# Substitutions in a minibinder against a Streptomyces carrier domain

The target was a carrier domain-containing protein from Streptomyces, possibly represented here by a single domain. Its binding site spanned helices and neighbouring loops.

Target sequence: MNTPEPAPSDTELRSWLRARVAHYAQLDAAAIDTTATLTTYGLDSVYALILCGDIEDHLGLALEPTVAWDHPTIDALAGHLEETLAQTSPSGESR

Starting minibinder, 73 residues: SIRDELERLRRARERVERWIEDYEERIIEIIESGGSDEEARRRLESLKRNYYFLLATLEVIEVRIRIAEEELN

Predicted complex (target, then binder):
Amino acid sequence: MNTPEPAPSDTELRSWLRARVAHYAQLDAAAIDTTATLTTYGLDSVYALILCGDIEDHLGLALEPTVAWDHPTIDALAGHLEETLAQTSPSGESR
Amino acid sequence: SIRDELERLRRARERVERWIEDYEERIIEIIESGGSDEEARRRLESLKRNYYFLLATLEVIEVRIRIAEEELN
Repeated sequence: MNTPEPAPSDTELRSWLRARVAHYAQLDAAAIDTTATLTTYGLDSVYALILCGDIEDHLGLALEPTVAWDHPTIDALAGHLEETLAQTSPSGESR
Repeated sequence: SIRDELERLRRARERVERWIEDYEERIIEIIESGGSDEEARRRLESLKRNYYFLLATLEVIEVRIRIAEEELN
């Protein structure tokens, strides 16, 4: 079916995350501040997990399910995802 | 749409159920190691926090699925 796309650039990743958050919150992407917490836009734990799954599908990564909770702004989440992609070891098996 | 949301919720439920199983296995592994040092305790606490988060969120997902199904029927 869908193959994972290559890792996006930093700007593309933030733009993609803004678009996903805007979609869930039913807002324009321009209204999403990447420094604001996701809960500012009314996203709860359910949508944090949905976002995590969408990221895994988009990037081909395995992530901890709390990733959007532990990194609760788009900026923080994007930074974490960039580090994960740079390690080339996407499994969450590290202790 | 409600159909789009229901599909997202069902996929989320499946993914959360797999996460719950993974966390249960990881928690059991630490308990079976028998370690009582601070590293083992901190790792166990982190796993348990995530596990409880997953359990609580699964219950919310199931309620939302039921609500969405009722609106479609």

The site combined nonpolar target residues, including V46, L49, I50 and P65, with the acidic D44, E56, D57 and E64. The binder faced it with two helices. Every structure, gain, loss and neutral effect described here was computed rather than measured. Each trial made substitutions in the parent sequence, meaning the best binder up to that point, and was compared with it.

Trial 1. L9I+R15Q+E29R was predicted to weaken binding. On the binder's first helix, R15 had rested against target G53 and formed salt bridges with target E56 and D57. Uncharged Q15 kept only a hydrogen bond to E56. Binder I9 grazed the target and R29 made no lasting contact, so the lost charge pairing was a plausible cause, though not an isolated one.

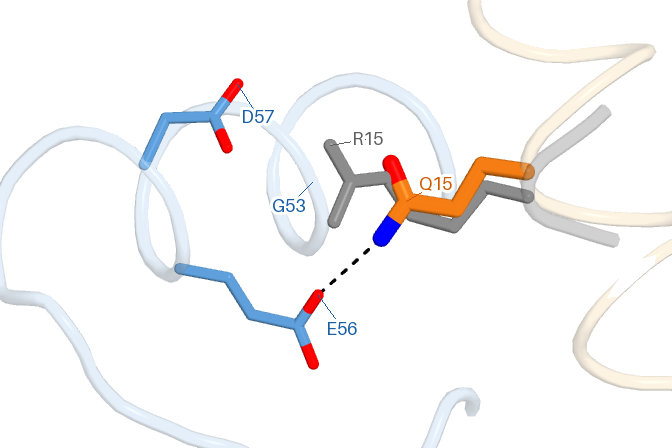
R15Q near target G53, E56 and D57, with the old side chain gray, the new one orange and target residues blue. Each close-up shows one of several predicted models, with close polar atoms joined by dashes; the text goes by what most predictions agree on, which may be fewer bonds.

Trial 2. W19V was predicted to be highly deleterious. The tryptophan, on the first helix, had covered target L49, C52 and P65. With valine there, the binder could not be placed reliably. The small side chain probably could not span the nonpolar patch that the broad indole ring had filled.

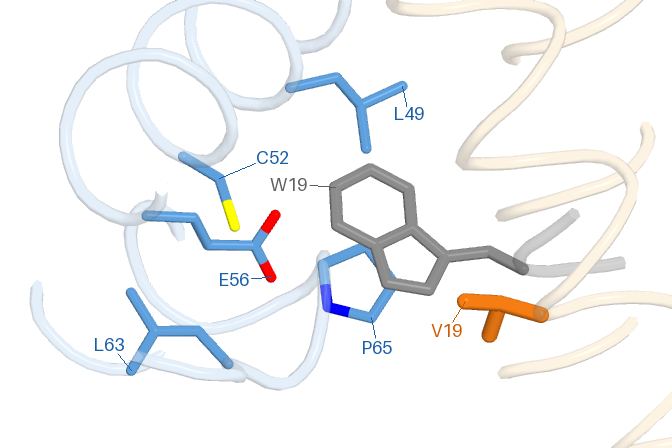
W19V near target L49, C52 and P65.

Trial 3. R15I was predicted to be harmful. Isoleucine only brushed target L49 and G53 and could not pair with target E56 or D57. Binder R8, F53 and L54 also lost some packing. This lone substitution suggested that arginine suited the acidic edge of the site better than a branched hydrocarbon.

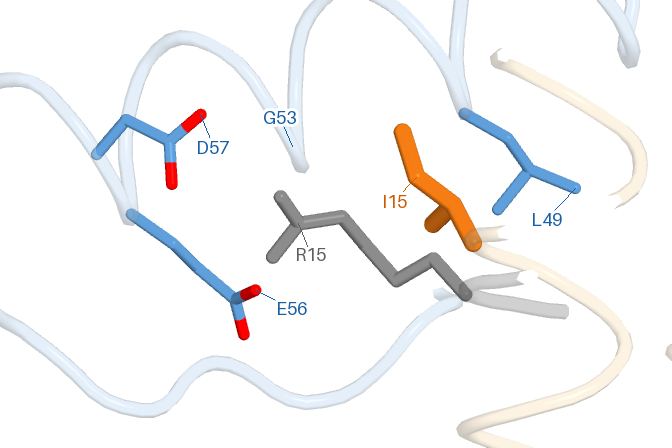
R15I near target L49, G53, E56 and D57.

Trial 4. E5F+V16F+R64F was predicted to bind much worse. Binder F16 settled against target L49, which valine had only skimmed. However, E5 had hydrogen-bonded to target Y47, and R64, on the second helix, had paired with target D44 and lain against V46. Neither replacement held a contact. The extra packing apparently did not repay these losses.

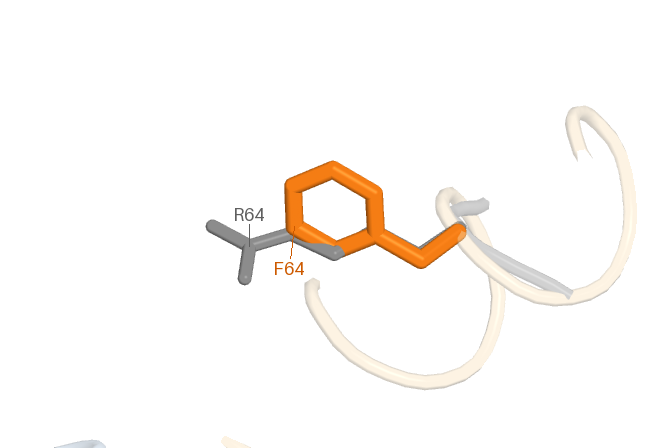
R64F, with the old binder superimposed on the new pose and no target residue near enough to draw.

Trial 5. V63E was predicted to be neutral. Neither valine nor glutamate at this second-helix position engaged the target, which probably explained why the added charge was tolerated. The parent sequence stayed unchanged.

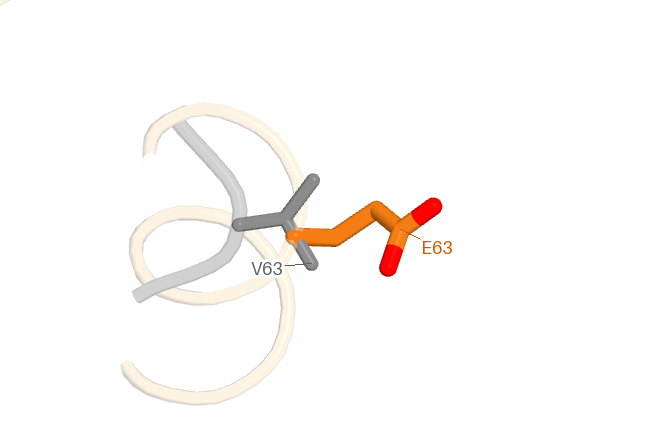
V63E, with no target residue near enough to draw.

Trial 6. E17L was predicted to strengthen binding. This first-helix position made no lasting target contact before or after. Elsewhere, binder N50 gained a hydrogen bond to the backbone of target T66, and binder F53 reached target P65. Leucine may have subtly altered how the helices sat, but the contacts did not reveal a mechanism. E17L entered the parent sequence.

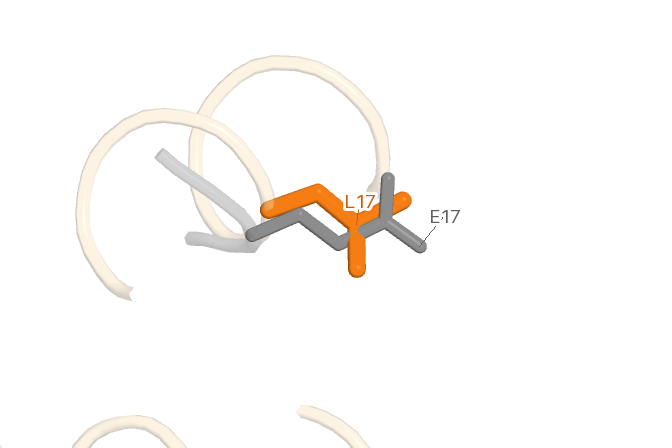
E17L, with no target residue within drawing range.

Trial 7. R15Y+N50D+L54E was predicted to be very harmful. Binder Y15 traded salt bridges for hydrogen bonds to target D54 and D57, and lay against I50 and G53. On the second helix, D50 gave up asparagine's bonds to target T66 and put a negative charge near target E64. Binder E54 kept leucine's contact with target P65 but lost L49. Charge repulsion and poorer nonpolar packing may both have contributed.

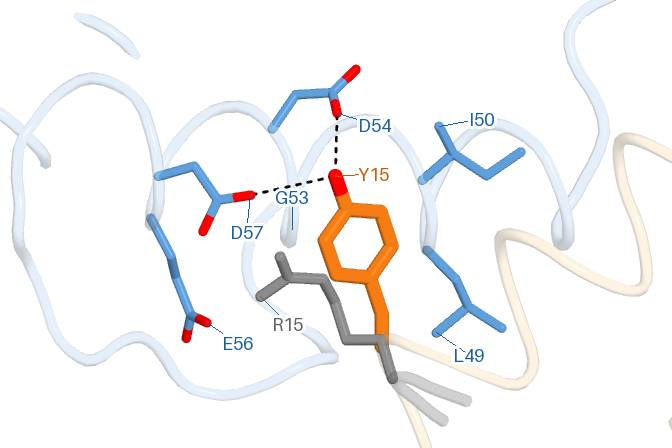
R15Y near target I50, G53, D54, E56 and D57.

Trial 8. L9E+Y23S+F53L was predicted to weaken binding greatly, and no dependable complex emerged. Binder L9 had been marginal, but Y23 had hydrogen-bonded to target E64 and leaned on P65, while F53 had covered target S45, L49, P65 and T66. Shrinking both aromatic side chains probably removed important surface, although their effects could not be separated.

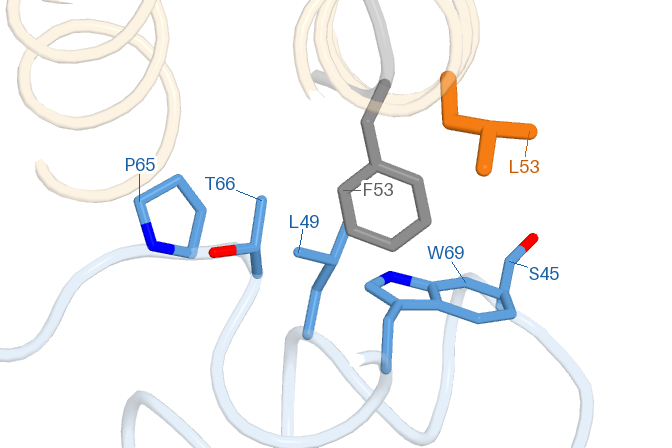
F53L near target S45, L49, P65, T66 and W69.

Trial 9. R8I+R15N+Y23W was predicted to be harmless, with no clear gain. Binder I8 kept target I50 but lost Y47, N15 disengaged, and W23 lay against target E64 and P65 without tyrosine's hydrogen bond. The salt bridges of R15 were thus dispensable in this combination, perhaps because the other substitutions compensated. None was retained.

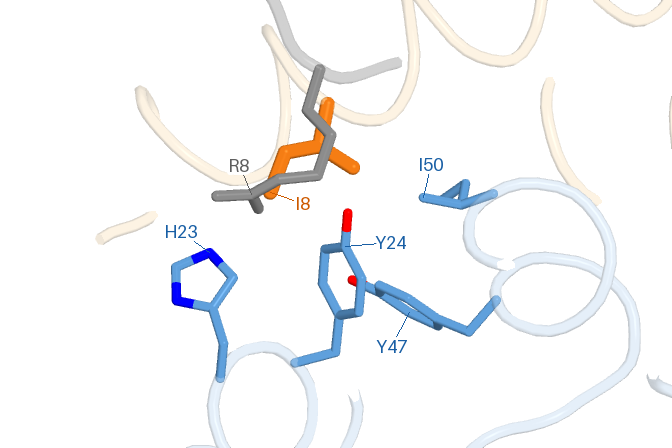
R8I near target Y24, Y47 and I50.

Trial 10. W19L+L54I+R64N was predicted to bind far worse, leaving the binder's placement uncertain. The substitutions removed the indole over target L49, C52 and P65, reshaped the leucine beside L49 and P65, and eliminated the charge that paired with target D44. The result agreed with W19V, but could not be assigned to position 19 alone.

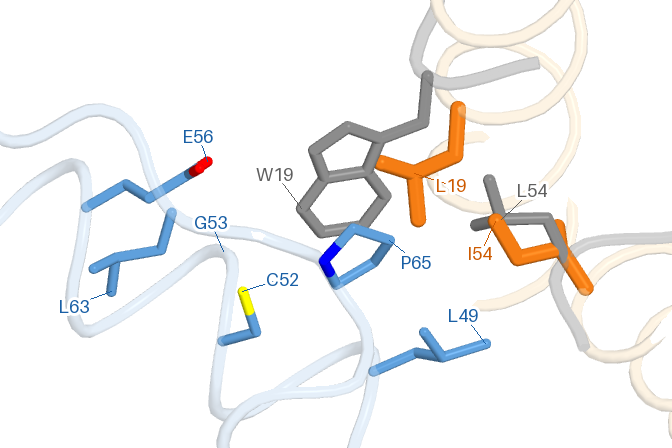
W19L and L54I near target L49, C52 and P65.

Trial 11. I2L+E5M+V60D was predicted to be deleterious. Binder position 2 stayed out of contact, and D60, on the second helix, touched target V46 as valine had. Binder M5 merely grazed target Y47, where glutamate had made a hydrogen bond. Binder R49 and N50 also lost contacts with target D70 and T66, respectively. The missing bond to Y47 was one possible cause.

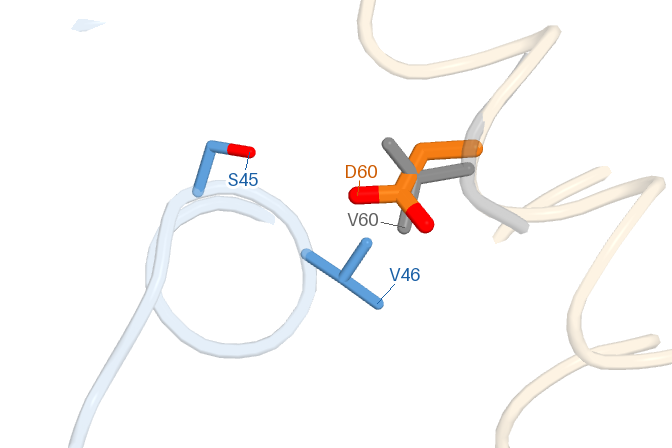
V60D near target S45 and V46.

Trial 12. A12L+R15Y+R49K was predicted to be strongly harmful. On the first helix, L12 extended alanine's contact with target I50 to V46 and L49. Yet Y15 held no contact this time, and K49, although still positive, did not preserve arginine's salt bridge to target D70. The lost charge pairs may have outweighed the broader packing.

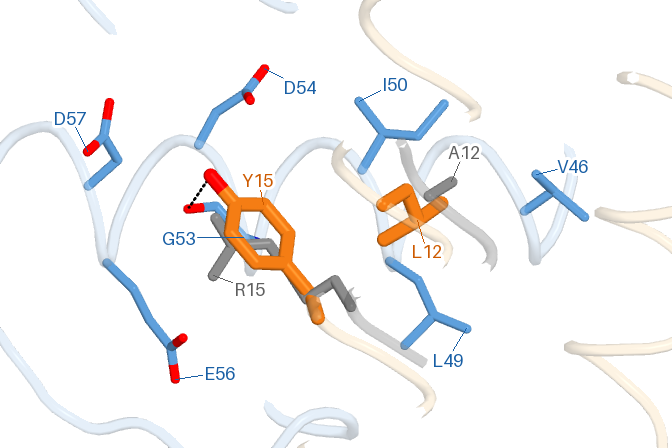
R15Y and A12L near target V46, L49, I50, E56 and D57.

Trial 13. E5F+Y23E+R64N was predicted to weaken binding sharply, and the modelled complex was unreliable. The original side chains had made polar contacts with target Y47, E64 and D44, respectively. Besides disrupting these, the trial put glutamate where a ring had faced target E64 and P65, possibly adding repulsion.

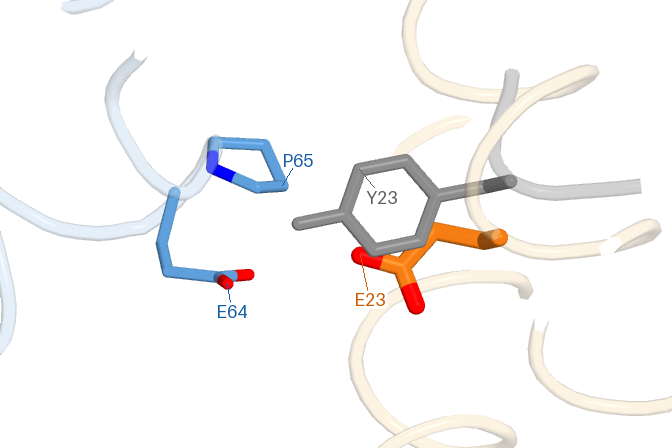
Y23E near target E64 and P65.

Trial 14. L54Y+V60I+R64F was predicted to be highly deleterious, again without a trustworthy binding arrangement. Tyrosine may have been too bulky for leucine's place against target L49 and P65, and phenylalanine could not form a salt bridge with target D44. The effect of enlarging binder V60 beside target V46 remained unknown.

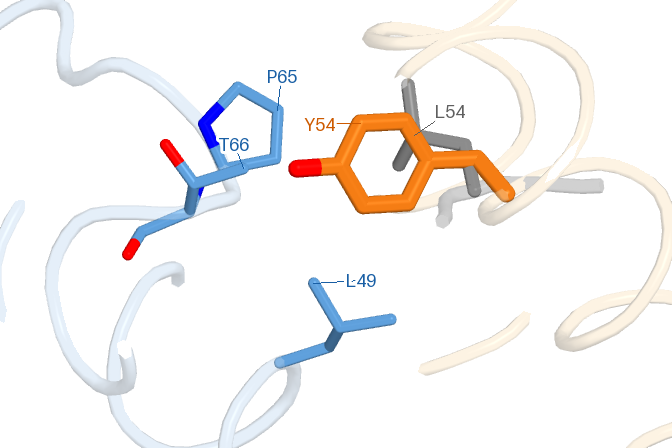
L54Y near target L49, P65 and T66.

Trial 15. R8L+A12I+Y23H was predicted to bind better. Binder L8 kept arginine's contacts with target Y47 and I50 and added Y24, while I12 reached target L49 as well as I50. Binder H23 stayed against target P65 without bonding to E64. Binder R49 lost its salt bridge and N50 its hydrogen bonds, so improved nonpolar packing along the first helix was the likeliest explanation. All three substitutions joined the parent sequence.

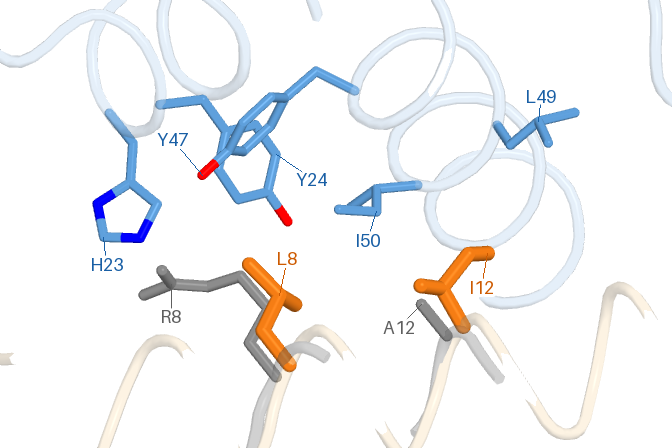
R8L and A12I near target Y24, Y47, L49 and I50.

Trial 16. L9K+I12V+R15M was predicted to be very harmful, and no convincing complex was obtained. Lysine brought charge to a position near target V46, valine shortened the side chain over target L49 and I50, and methionine could not form salt bridges with target E56 and D57. Any of these might have contributed.

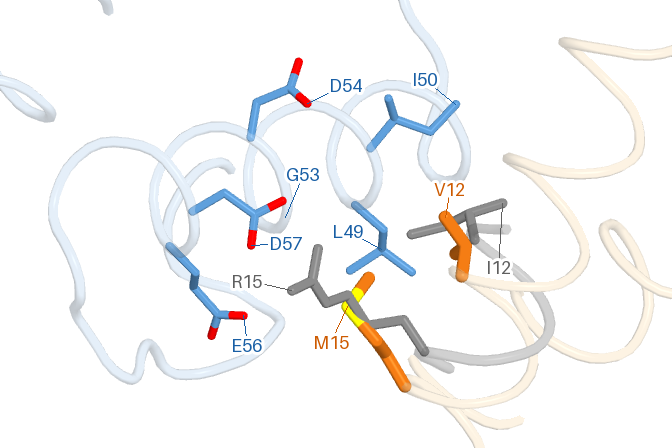
R15M and I12V near target L49, I50, E56 and D57.

Trial 17. L9F+N50T+V60D was predicted to be beneficial. Binder F9 lay against target V46 and Y47, where leucine had scarcely reached V46. Binder T50 fitted against target P65 and T66, firming up a faint contact, and D60 remained beside V46. These gains apparently outweighed some lost contacts at binder F53, L54 and T57. All three were carried forward, although V60D, also present in trial 11, had no demonstrated benefit of its own.

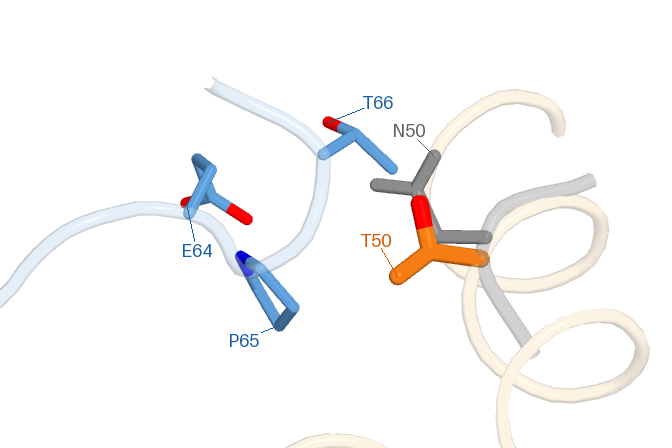
N50T near target E64, P65 and T66.

Trial 18. L8Y was predicted to weaken binding. Leucine had nestled among target Y24, Y47 and I50, whereas tyrosine retained only I50. The rigid ring probably fitted this space less well than leucine did.

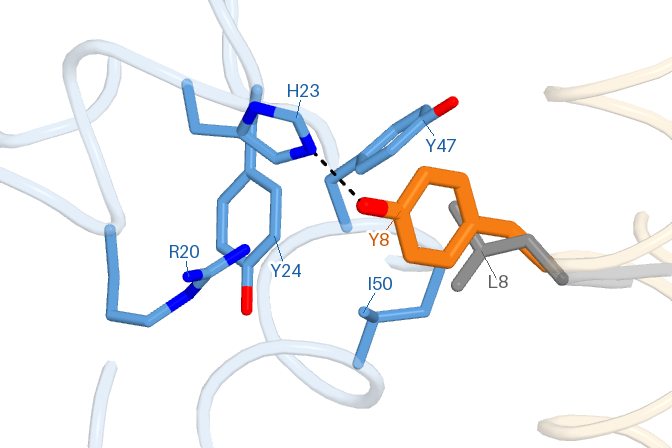
L8Y near target Y24, Y47 and I50.

Trial 19. E62R was predicted to be neutral. Neither side chain at this second-helix position held a target contact, consistent with tolerance of the charge reversal. Binder F9 gained a contact with target I50, but with no clear overall benefit, and the substitution was not kept.

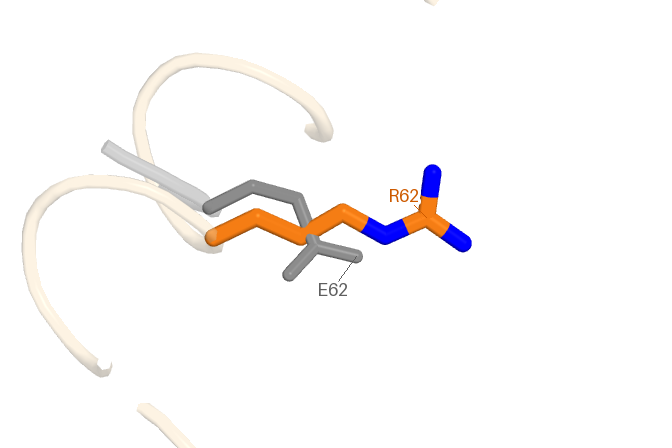
E62R, with no target residue close enough to show.

The best design was the parent sequence from trial 17, carrying R8L+L9F+A12I+E17L+Y23H+N50T+V60D. It was predicted to bind far better than the starting design, with a confidently modelled interface.

Final sequence: SIRDELELFRRIRERVLRWIEDHEERIIEIIESGGSDEEARRRLESLKRTYYFLLATLEDIEVRIRIAEEELN

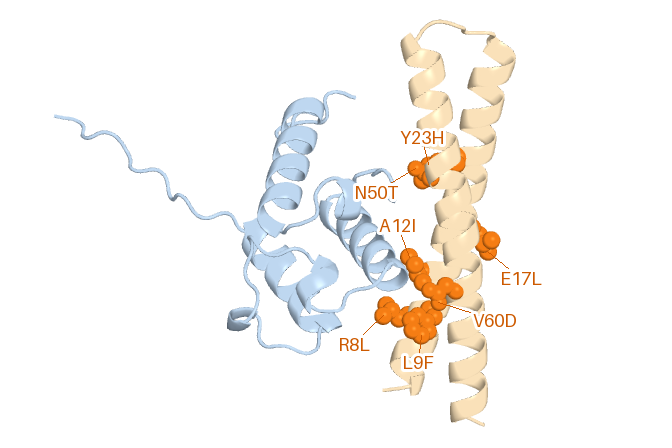
The final complex, with the target pale blue, the binder pale orange and the side chains that differ from the start as orange spheres.

Overall, the predictions favored close nonpolar packing bordered by complementary charges. Binder W19 over target L49, C52 and P65 had the clearest individual support. Leucine at binder position 8 suited target Y24, Y47 and I50, while F9 and I12 extended coverage across target V46, Y47, L49 and I50. On the second helix, F53, T57 and I61 covered the surface around target S45, V46 and L49, though the last two were never varied. Binder T50, L54 and a ring at position 23 met target P65. Away from the interface, L17 was favored for unclear reasons.

At the edges, the predictions favored binder R15 opposite target E56 and D57, R64 opposite target D44, and E5 bonded to target Y47. Binder R26 also paired with target E64 in the final model. R15 was replaceable in one combination, and the evidence for R64 and E5 came only from grouped substitutions. The predictions argued against shrinking W19 or placing tyrosine at position 8 and, less directly, against shrinking F53, replacing L54, or bringing acidic side chains near target E64.